The surface our binder covers has a largely nonpolar patch, a rim of loops and an exposed strand edge. It belongs to a Desulfuromonas protein containing a dinitrogenase iron-molybdenum cofactor biosynthesis domain.

Here is the target: MKLCFPITDNRGLDSQTFSHFGVAPKLLVVDTQTRDVEEVLVHPPEESGSLDKVLSTLNRVKPDALAITGIGQGALDRVRQQGFIVYRAEKTIAATLARLDQQQLEQWPDTTVCTGLDDATLEELSRATGLEITIDKSC

And here is our starting minibinder, 79 residues long: SPPPEIEVTITVRRRRDGELTVSVEADPRELMRFIQTEEDYRRLMLAINWLVAIMKDIVEQSPEPEAVRRERIRIRKIQ

This is the structural model for those sequences.
């Protein structure tokens, strides 16, 4: 099976799954049988992402399924309309594959709630930009 | 002394007709202190562009007929 992950930084199977699928700069396509990985660029790091760019890339690459940690309802609906199976990913690709091997990898439910600008997202943006990005929670 | 930082306020509004508006606000004095090199400028603009893209995605996914999201974001140089 070709399982596709949104990422920002390719570390092979140790890559972290990016929590905002709709703006991911890269995808990592994993053959779950051979464990071979293929990096696919969605947009260069100098650009911000968009759902249209990610969907265009998915239509070109044609994986069997996606594994994600966060997705908004509109993006989930569009991905499913194009025929992709959507699994709940773990923090790392390796951890997701471990759950798949145990037959414990769950599909996303029919509906989802919008993910916010959470700490995990800010950590990823900090790493991608080389800056420290935080939100003032006291406001 | 602490590393230079800047506070950026980003507001994204979705009107009832679905139109998005975006505003980005920062103190010019903080910008002048933060941006010392061309690399500083590129990294800051990349960070802002990413934050805007994510906030647009959040607002577009809101179930309400009109939506607004405003975030005060602190950005600091590492080291």
């Amino acid at each position: 099976m070709k399982l596709c992950f949104p990422i920002t930084d390719n570390r092979g199977l140790d890559s972290q799954t990016f929590s905002h699928f709709g703006v991911a700069p890269k995808l990592l396509v994993v053959d779950t049988q051979t464990r071979d990985v293929e990096e696919v660029l969605v947009h260069p790091p100098e650009e911000s992402g968009s759902l249209d760019k990610v969907l265009s890339t998915l239509n070109r690459v044609k994986p069997d399924a996606l594994a994600i940690t966060g997705i908004g309802q509109g993006a989930l609906d569009r991905v499913r309309q194009q025929g992709f199976i959507v699994y709940r990913a773990e923090k790392t690709i390796a951890a997701t594959l471990a759950r798949l091997d145990q037959q414990q990898l769950e599909q996303w439910p029919d509906t989802t709630v919008c993910t916010g600008l959470d700490d995990a997202t800010l950590e990823e943006l900090s790493r991608a930009t080389g800056l420290e990005i935080t939100i003032d929670k006291s406001c | 002394s602490p590393p230079p930082e800047i506070e950026v306020t980003i507001t994204v509004r979705r009107r009832r007709d679905g139109e998005l508006t975006v505003s980005v606000e920062a103190d010019p004095r903080e910008l002048m202190r933060f941006i010392q090199t061309e690399e500083d400028y590129r990294r800051l603009m990349l960070a802002i562009n990413w934050l805007v893209a994510i906030m647009k995605d959040i607002v577009e996914q809101s179930p309400e007929p009109e939506a607004v999201r405003r975030e005060r974001i602190r950005i600091r140089k590492i080291q």

The binder's second helix lies across target residues F18, V23, L125 and T129, while its third strand pairs with the target strand around E132 and T134. All the structures and binding changes we discuss come from computation, with nothing measured. Each trial modifies the best design so far, which we call the reference.

## Trial 1

We begin with R69Y, in the third strand, where the arginine grazes target G116 and L117. With R69Y in place, the binder is predicted to bind about as well. The tyrosine hydrogen-bonds to the backbone of L117, apparently to little benefit, and we keep the starting design.

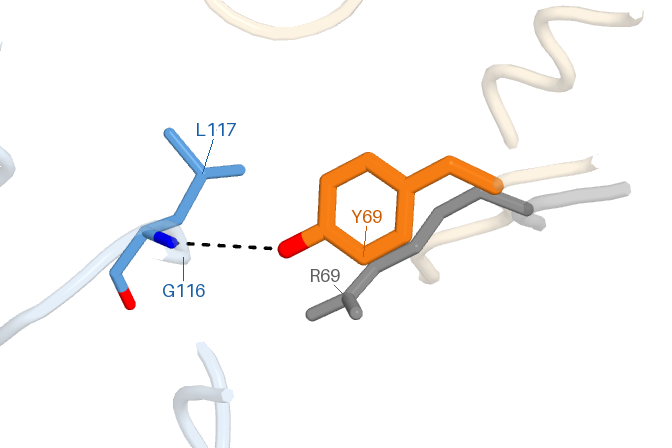
R69Y beside target G116 and L117, with the old side chain gray, the new one orange and target residues blue. The close-ups each come from a single predicted structure, whose polar contacts are dashed; the text goes by what most predictions agree on, which may be fewer bonds.

## Trial 2

Next is E7I+W50F. In the binder's first strand, E7 sits near the like-charged target D136. In its second helix, W50 rests against target F18, V23, P25, H43 and L125. The change is predicted to help binding, and becomes the reference.

The isoleucine contacts D136, while the phenylalanine keeps P25 and L125 and reaches target T8, A128 and T129. Relief of charge repulsion or a better-fitting ring could each contribute.

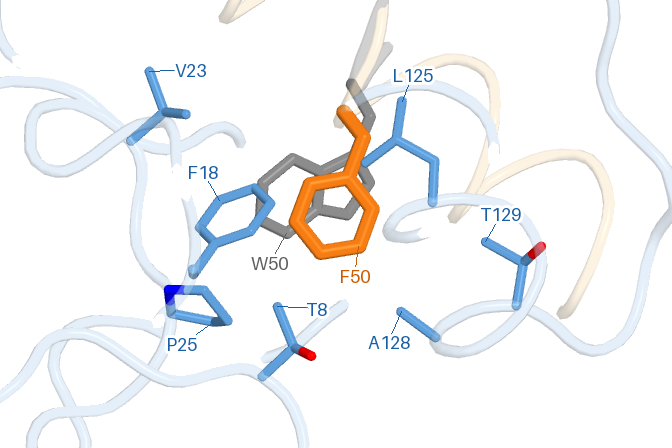
W50F among target T8, F18, V23, P25, L125, A128 and T129.

## Trial 3

R74K alters a third-strand arginine that pairs its backbone with target T134 and forms a salt bridge with D136. For this variant, predicted affinity roughly matches the reference. Lysine loses the salt bridge but preserves the backbone bond and positive charge, which may suffice. We keep arginine.

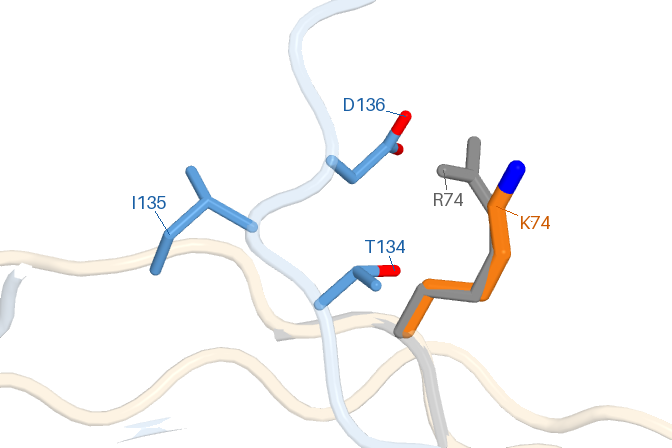
R74K opposite target T134, I135 and D136.

## Trial 4

I7R replaces the first-strand isoleucine touching target D136. With arginine there, we expect much the same binding, so isoleucine stays. The arginine finds no stable partner, suggesting that the isoleucine's contact matters little.

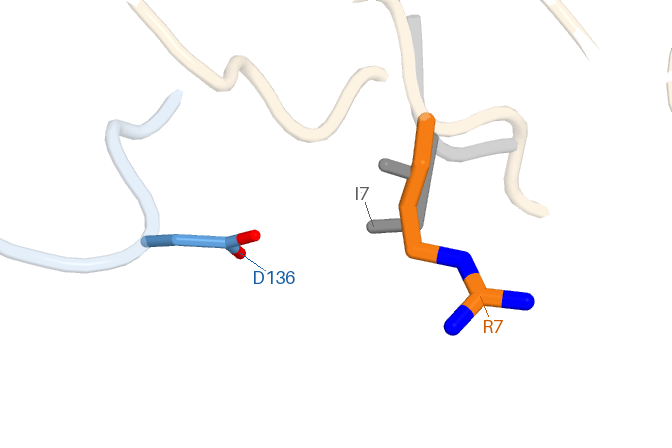
I7R near target D136.

## Trial 5

Now Q61E, in the second helix. The glutamine lies against target G72 and C114 and hydrogen-bonds to the backbone of Q73. The substitution helps modelled binding, and we carry it forward.

Glutamate keeps the packing and bonds to the backbone of target G74 and A75. These sit at the start of a helix, where free amide groups probably welcome a negative charge.

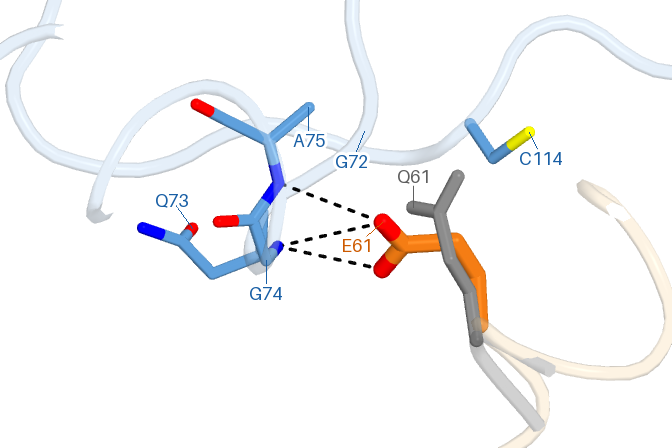
Q61E with target G72, Q73, G74, A75 and C114.

## Trial 6

Consider R43Y+I73V. The second-helix arginine contacts target L131, and the third-strand isoleucine skims target I133 through D136. Predicted affinity falls far below the reference.

The tyrosine meets target T129 instead, while the valine still makes only glancing contact. Lost packing on L131 or poorer support for the binder's strand might be responsible; we cannot separate them.

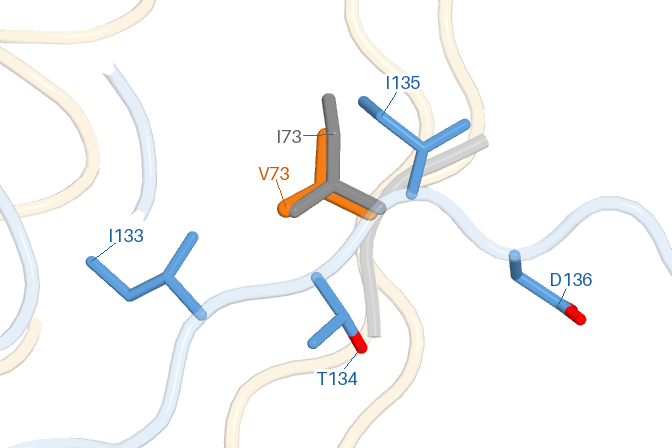
I73V alongside target I133 through D136.

## Trial 7

D57L replaces a second-helix aspartate that only brushes target G22 and V23. With leucine in place, the binder is expected to bind about equally well. Leucine does settle against both residues, but the added contact seems to buy little, and the reference stands.

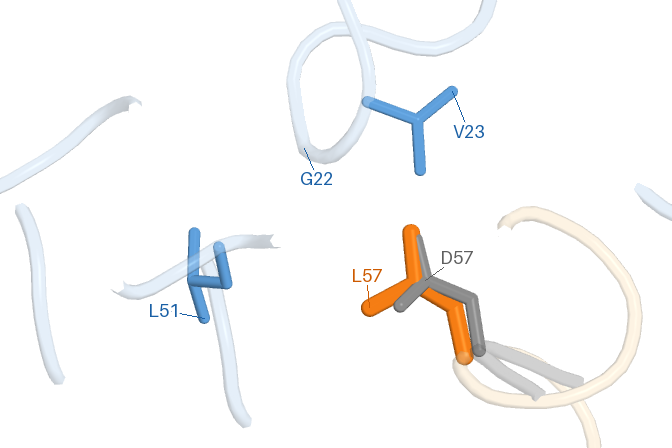
D57L near the target's G22, V23 and L51.

## Trial 8

N49E changes a second-helix asparagine that hydrogen-bonds to the backbone of target P45 and E46 and also engages S48. The change is predicted to hurt binding severely.

Glutamate bonds only to S48. Unlike asparagine, its side chain cannot donate hydrogen bonds to backbone carbonyls, and it brings negative charge toward target E46 and E47. Both effects plausibly count against it.

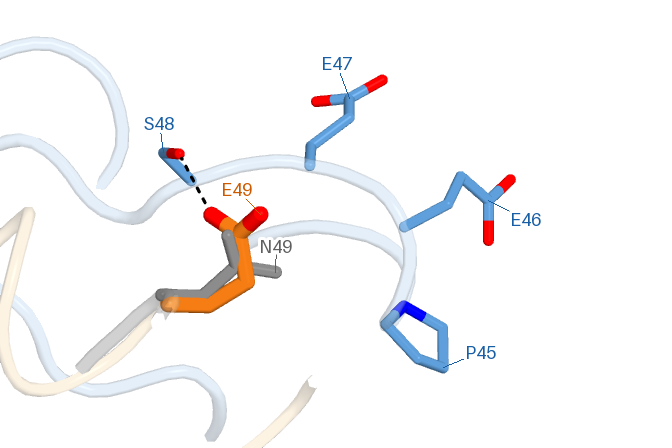
N49E at the target loop spanning P45 to S48.

## Trial 9

In I73K+I78M, the first isoleucine lightly touches the target strand, and the second, in the loop after the binder's third strand, lies against target G130, L131 and E132. Computed affinity drops far below the reference. The variant has no reliable placement on the target, so contacts cannot tell us why.

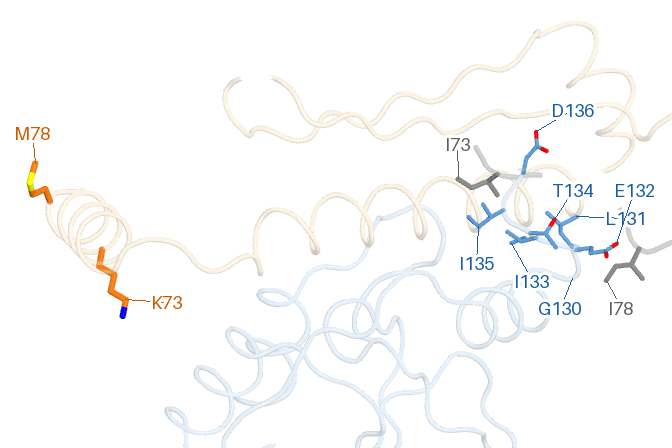
I73K+I78M laid onto the earlier design's pose, beside target G130 through D136.

## Trial 10

F50L+A53G shrinks two second-helix residues. The phenylalanine touches target T8, F18, P25, L125, A128 and T129, and the alanine touches target V23 and G49. With both substitutions, predicted binding is about unchanged, and we keep the reference.

Leucine retains only F18 and L125. Glycine makes little contact, but binder N49, V52 and K56 gain contacts with target E47 and S48. A loss and a gain may be cancelling.

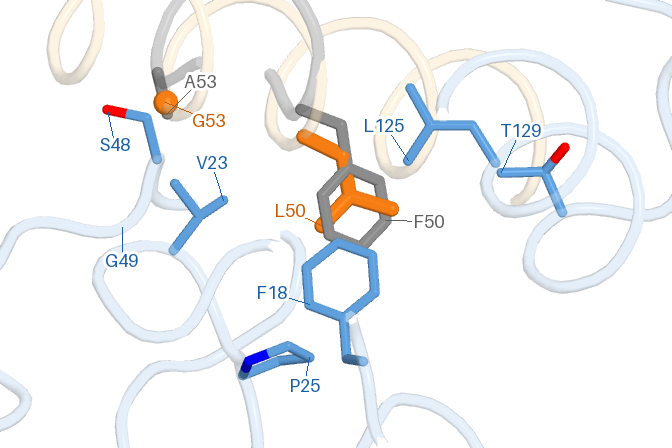
F50L+A53G with target F18, V23, P25, S48, G49, L125 and T129.

## Trial 11

Take M55F+R72Y. The second-helix methionine grazes target L117, while the third-strand arginine holds target D136 through a backbone bond and a salt bridge. The pair hurts modelled binding greatly.

Phenylalanine presses against L117, and tyrosine keeps the backbone bond without the salt bridge. Binder L51 also loses target I133. Crowding, lost charge or both could explain the result.

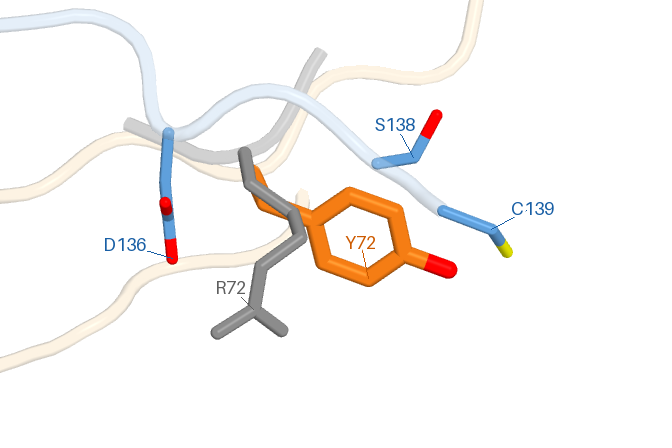
R72Y near target D136, S138 and C139.

## Trial 12

R74Y returns us to the third-strand arginine that engages target T134 and D136. This variant's predicted affinity is lower than the reference's.

Tyrosine keeps the backbone bond and touches D136, but binder I7 and L51 lose contacts. Since lysine was tolerated without the salt bridge, the likelier cause is the missing positive charge or the bulky ring.

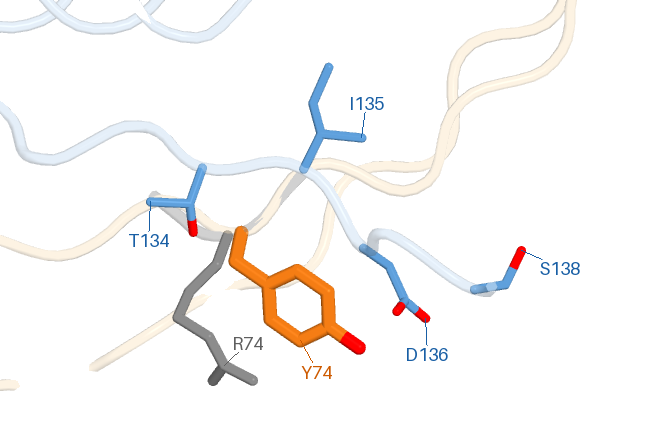
R74Y opposite target T134, I135, D136 and S138.

## Trial 13

On the second helix we have L51S+A53V. The leucine sits against target L117, L125 and I133, and the alanine against V23 and G49. With these substitutions, the binder is predicted to bind far more weakly.

Serine keeps only L117, and valine only V23. A polar residue probably suits this greasy patch poorly, and branched valine may crowd its surroundings, though neither is tested alone.

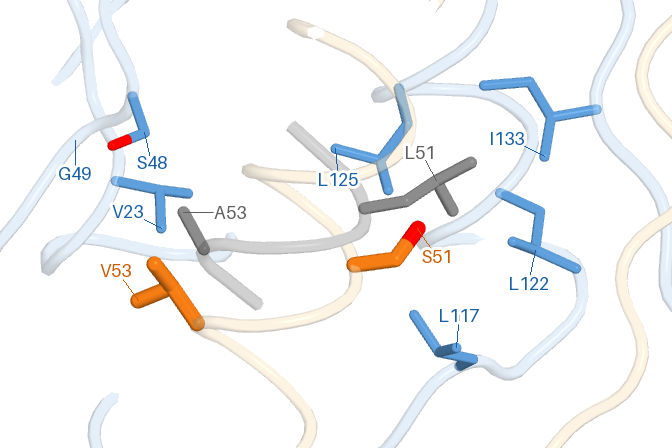
L51S+A53V among target V23, S48, G49, L117, L122, L125 and I133.

## Trial 14

R76I replaces a third-strand arginine joined to target E132 by a backbone bond and a salt bridge. The change hurts predicted binding. Isoleucine preserves the backbone pairing and touches E132, but that contact seems a poor replacement for charge attraction.

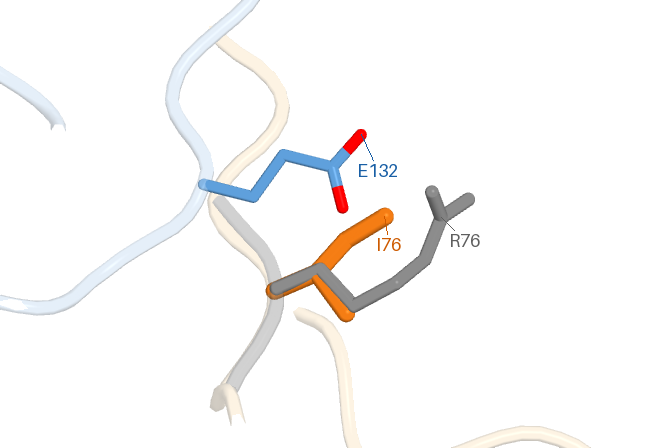
R76I beside target E132.

## Trial 15

Now A53G alone removes the second-helix methyl group facing target V23 and G49. Computed affinity rises, and this variant becomes the reference.

Again binder N49 gains target E47, while binder V52 and K56 reach target S48. Glycine probably lets that loop approach the helix. We can also infer that F50L cancelled this benefit in trial 10.

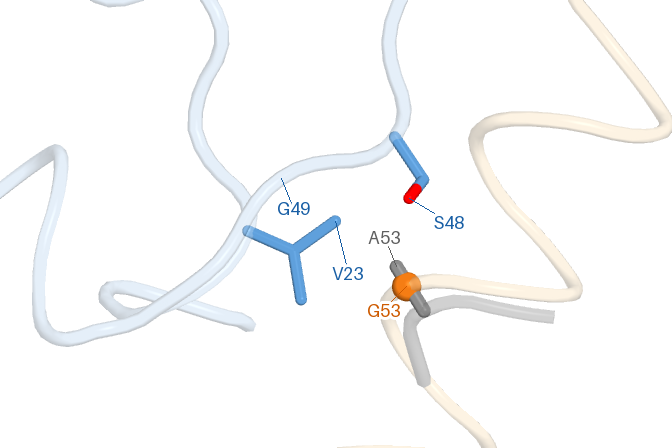
A53G facing target V23, S48 and G49.

## Trial 16

I6V+L46R changes a first-strand isoleucine with no lasting target contact and a second-helix leucine touching target P45 and T129. With the pair in place, we expect weaker binding.

Valine likewise finds no partner. Arginine keeps the packing, bonds to the backbone of target T8 and A128, and forms a salt bridge with D9. These contacts do not explain the decline.

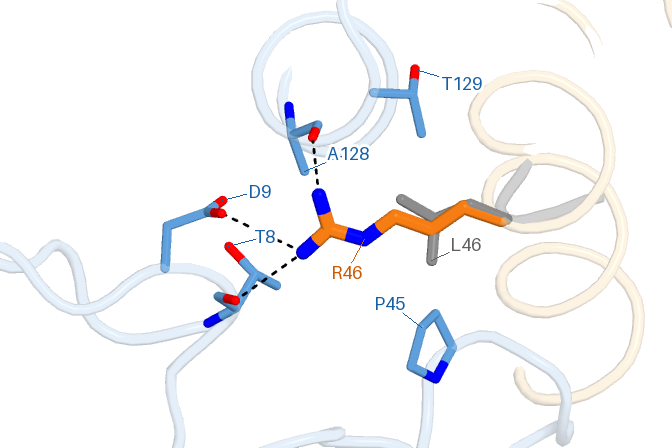
L46R with target T8, D9, P45, A128 and T129.

## The design and its lessons

The best design carries E7I+W50F+A53G+Q61E and is predicted to bind far better than the start, with a confidently modelled interface.

Its sequence is: SPPPEIIVTITVRRRRDGELTVSVEADPRELMRFIQTEEDYRRLMLAINFLVGIMKDIVEESPEPEAVRRERIRIRKIQ

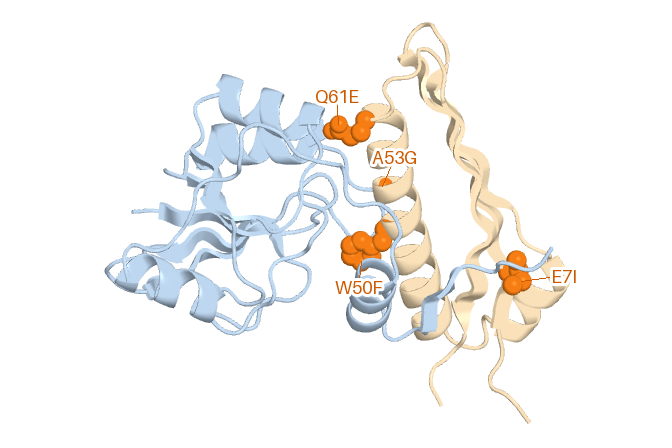
The final complex, with the target pale blue, the binder pale orange and side chains that differ from the start as orange spheres.

So what does this target want? Along the binder's second helix, the predictions favor a nonpolar center, with phenylalanine at 50 and probably leucine at 51. Around it, they favor asparagine at 49 to bond with the loop backbone, glycine at 53 to leave that loop room, and glutamate at 61 to cap a target helix.

Along the binder's third strand, they favor backbone pairing and positive side chains at 74, 76 and perhaps 72, facing target E132 and D136. Binder position 7 accepts isoleucine or arginine.

They argue against glutamate at binder position 49 and uncharged replacements at 74 or 76. Paired substitutions also suggest caution at 43, 46, 73 and 78. Extra contacts alone, as at 57 and 69, need not improve predicted binding.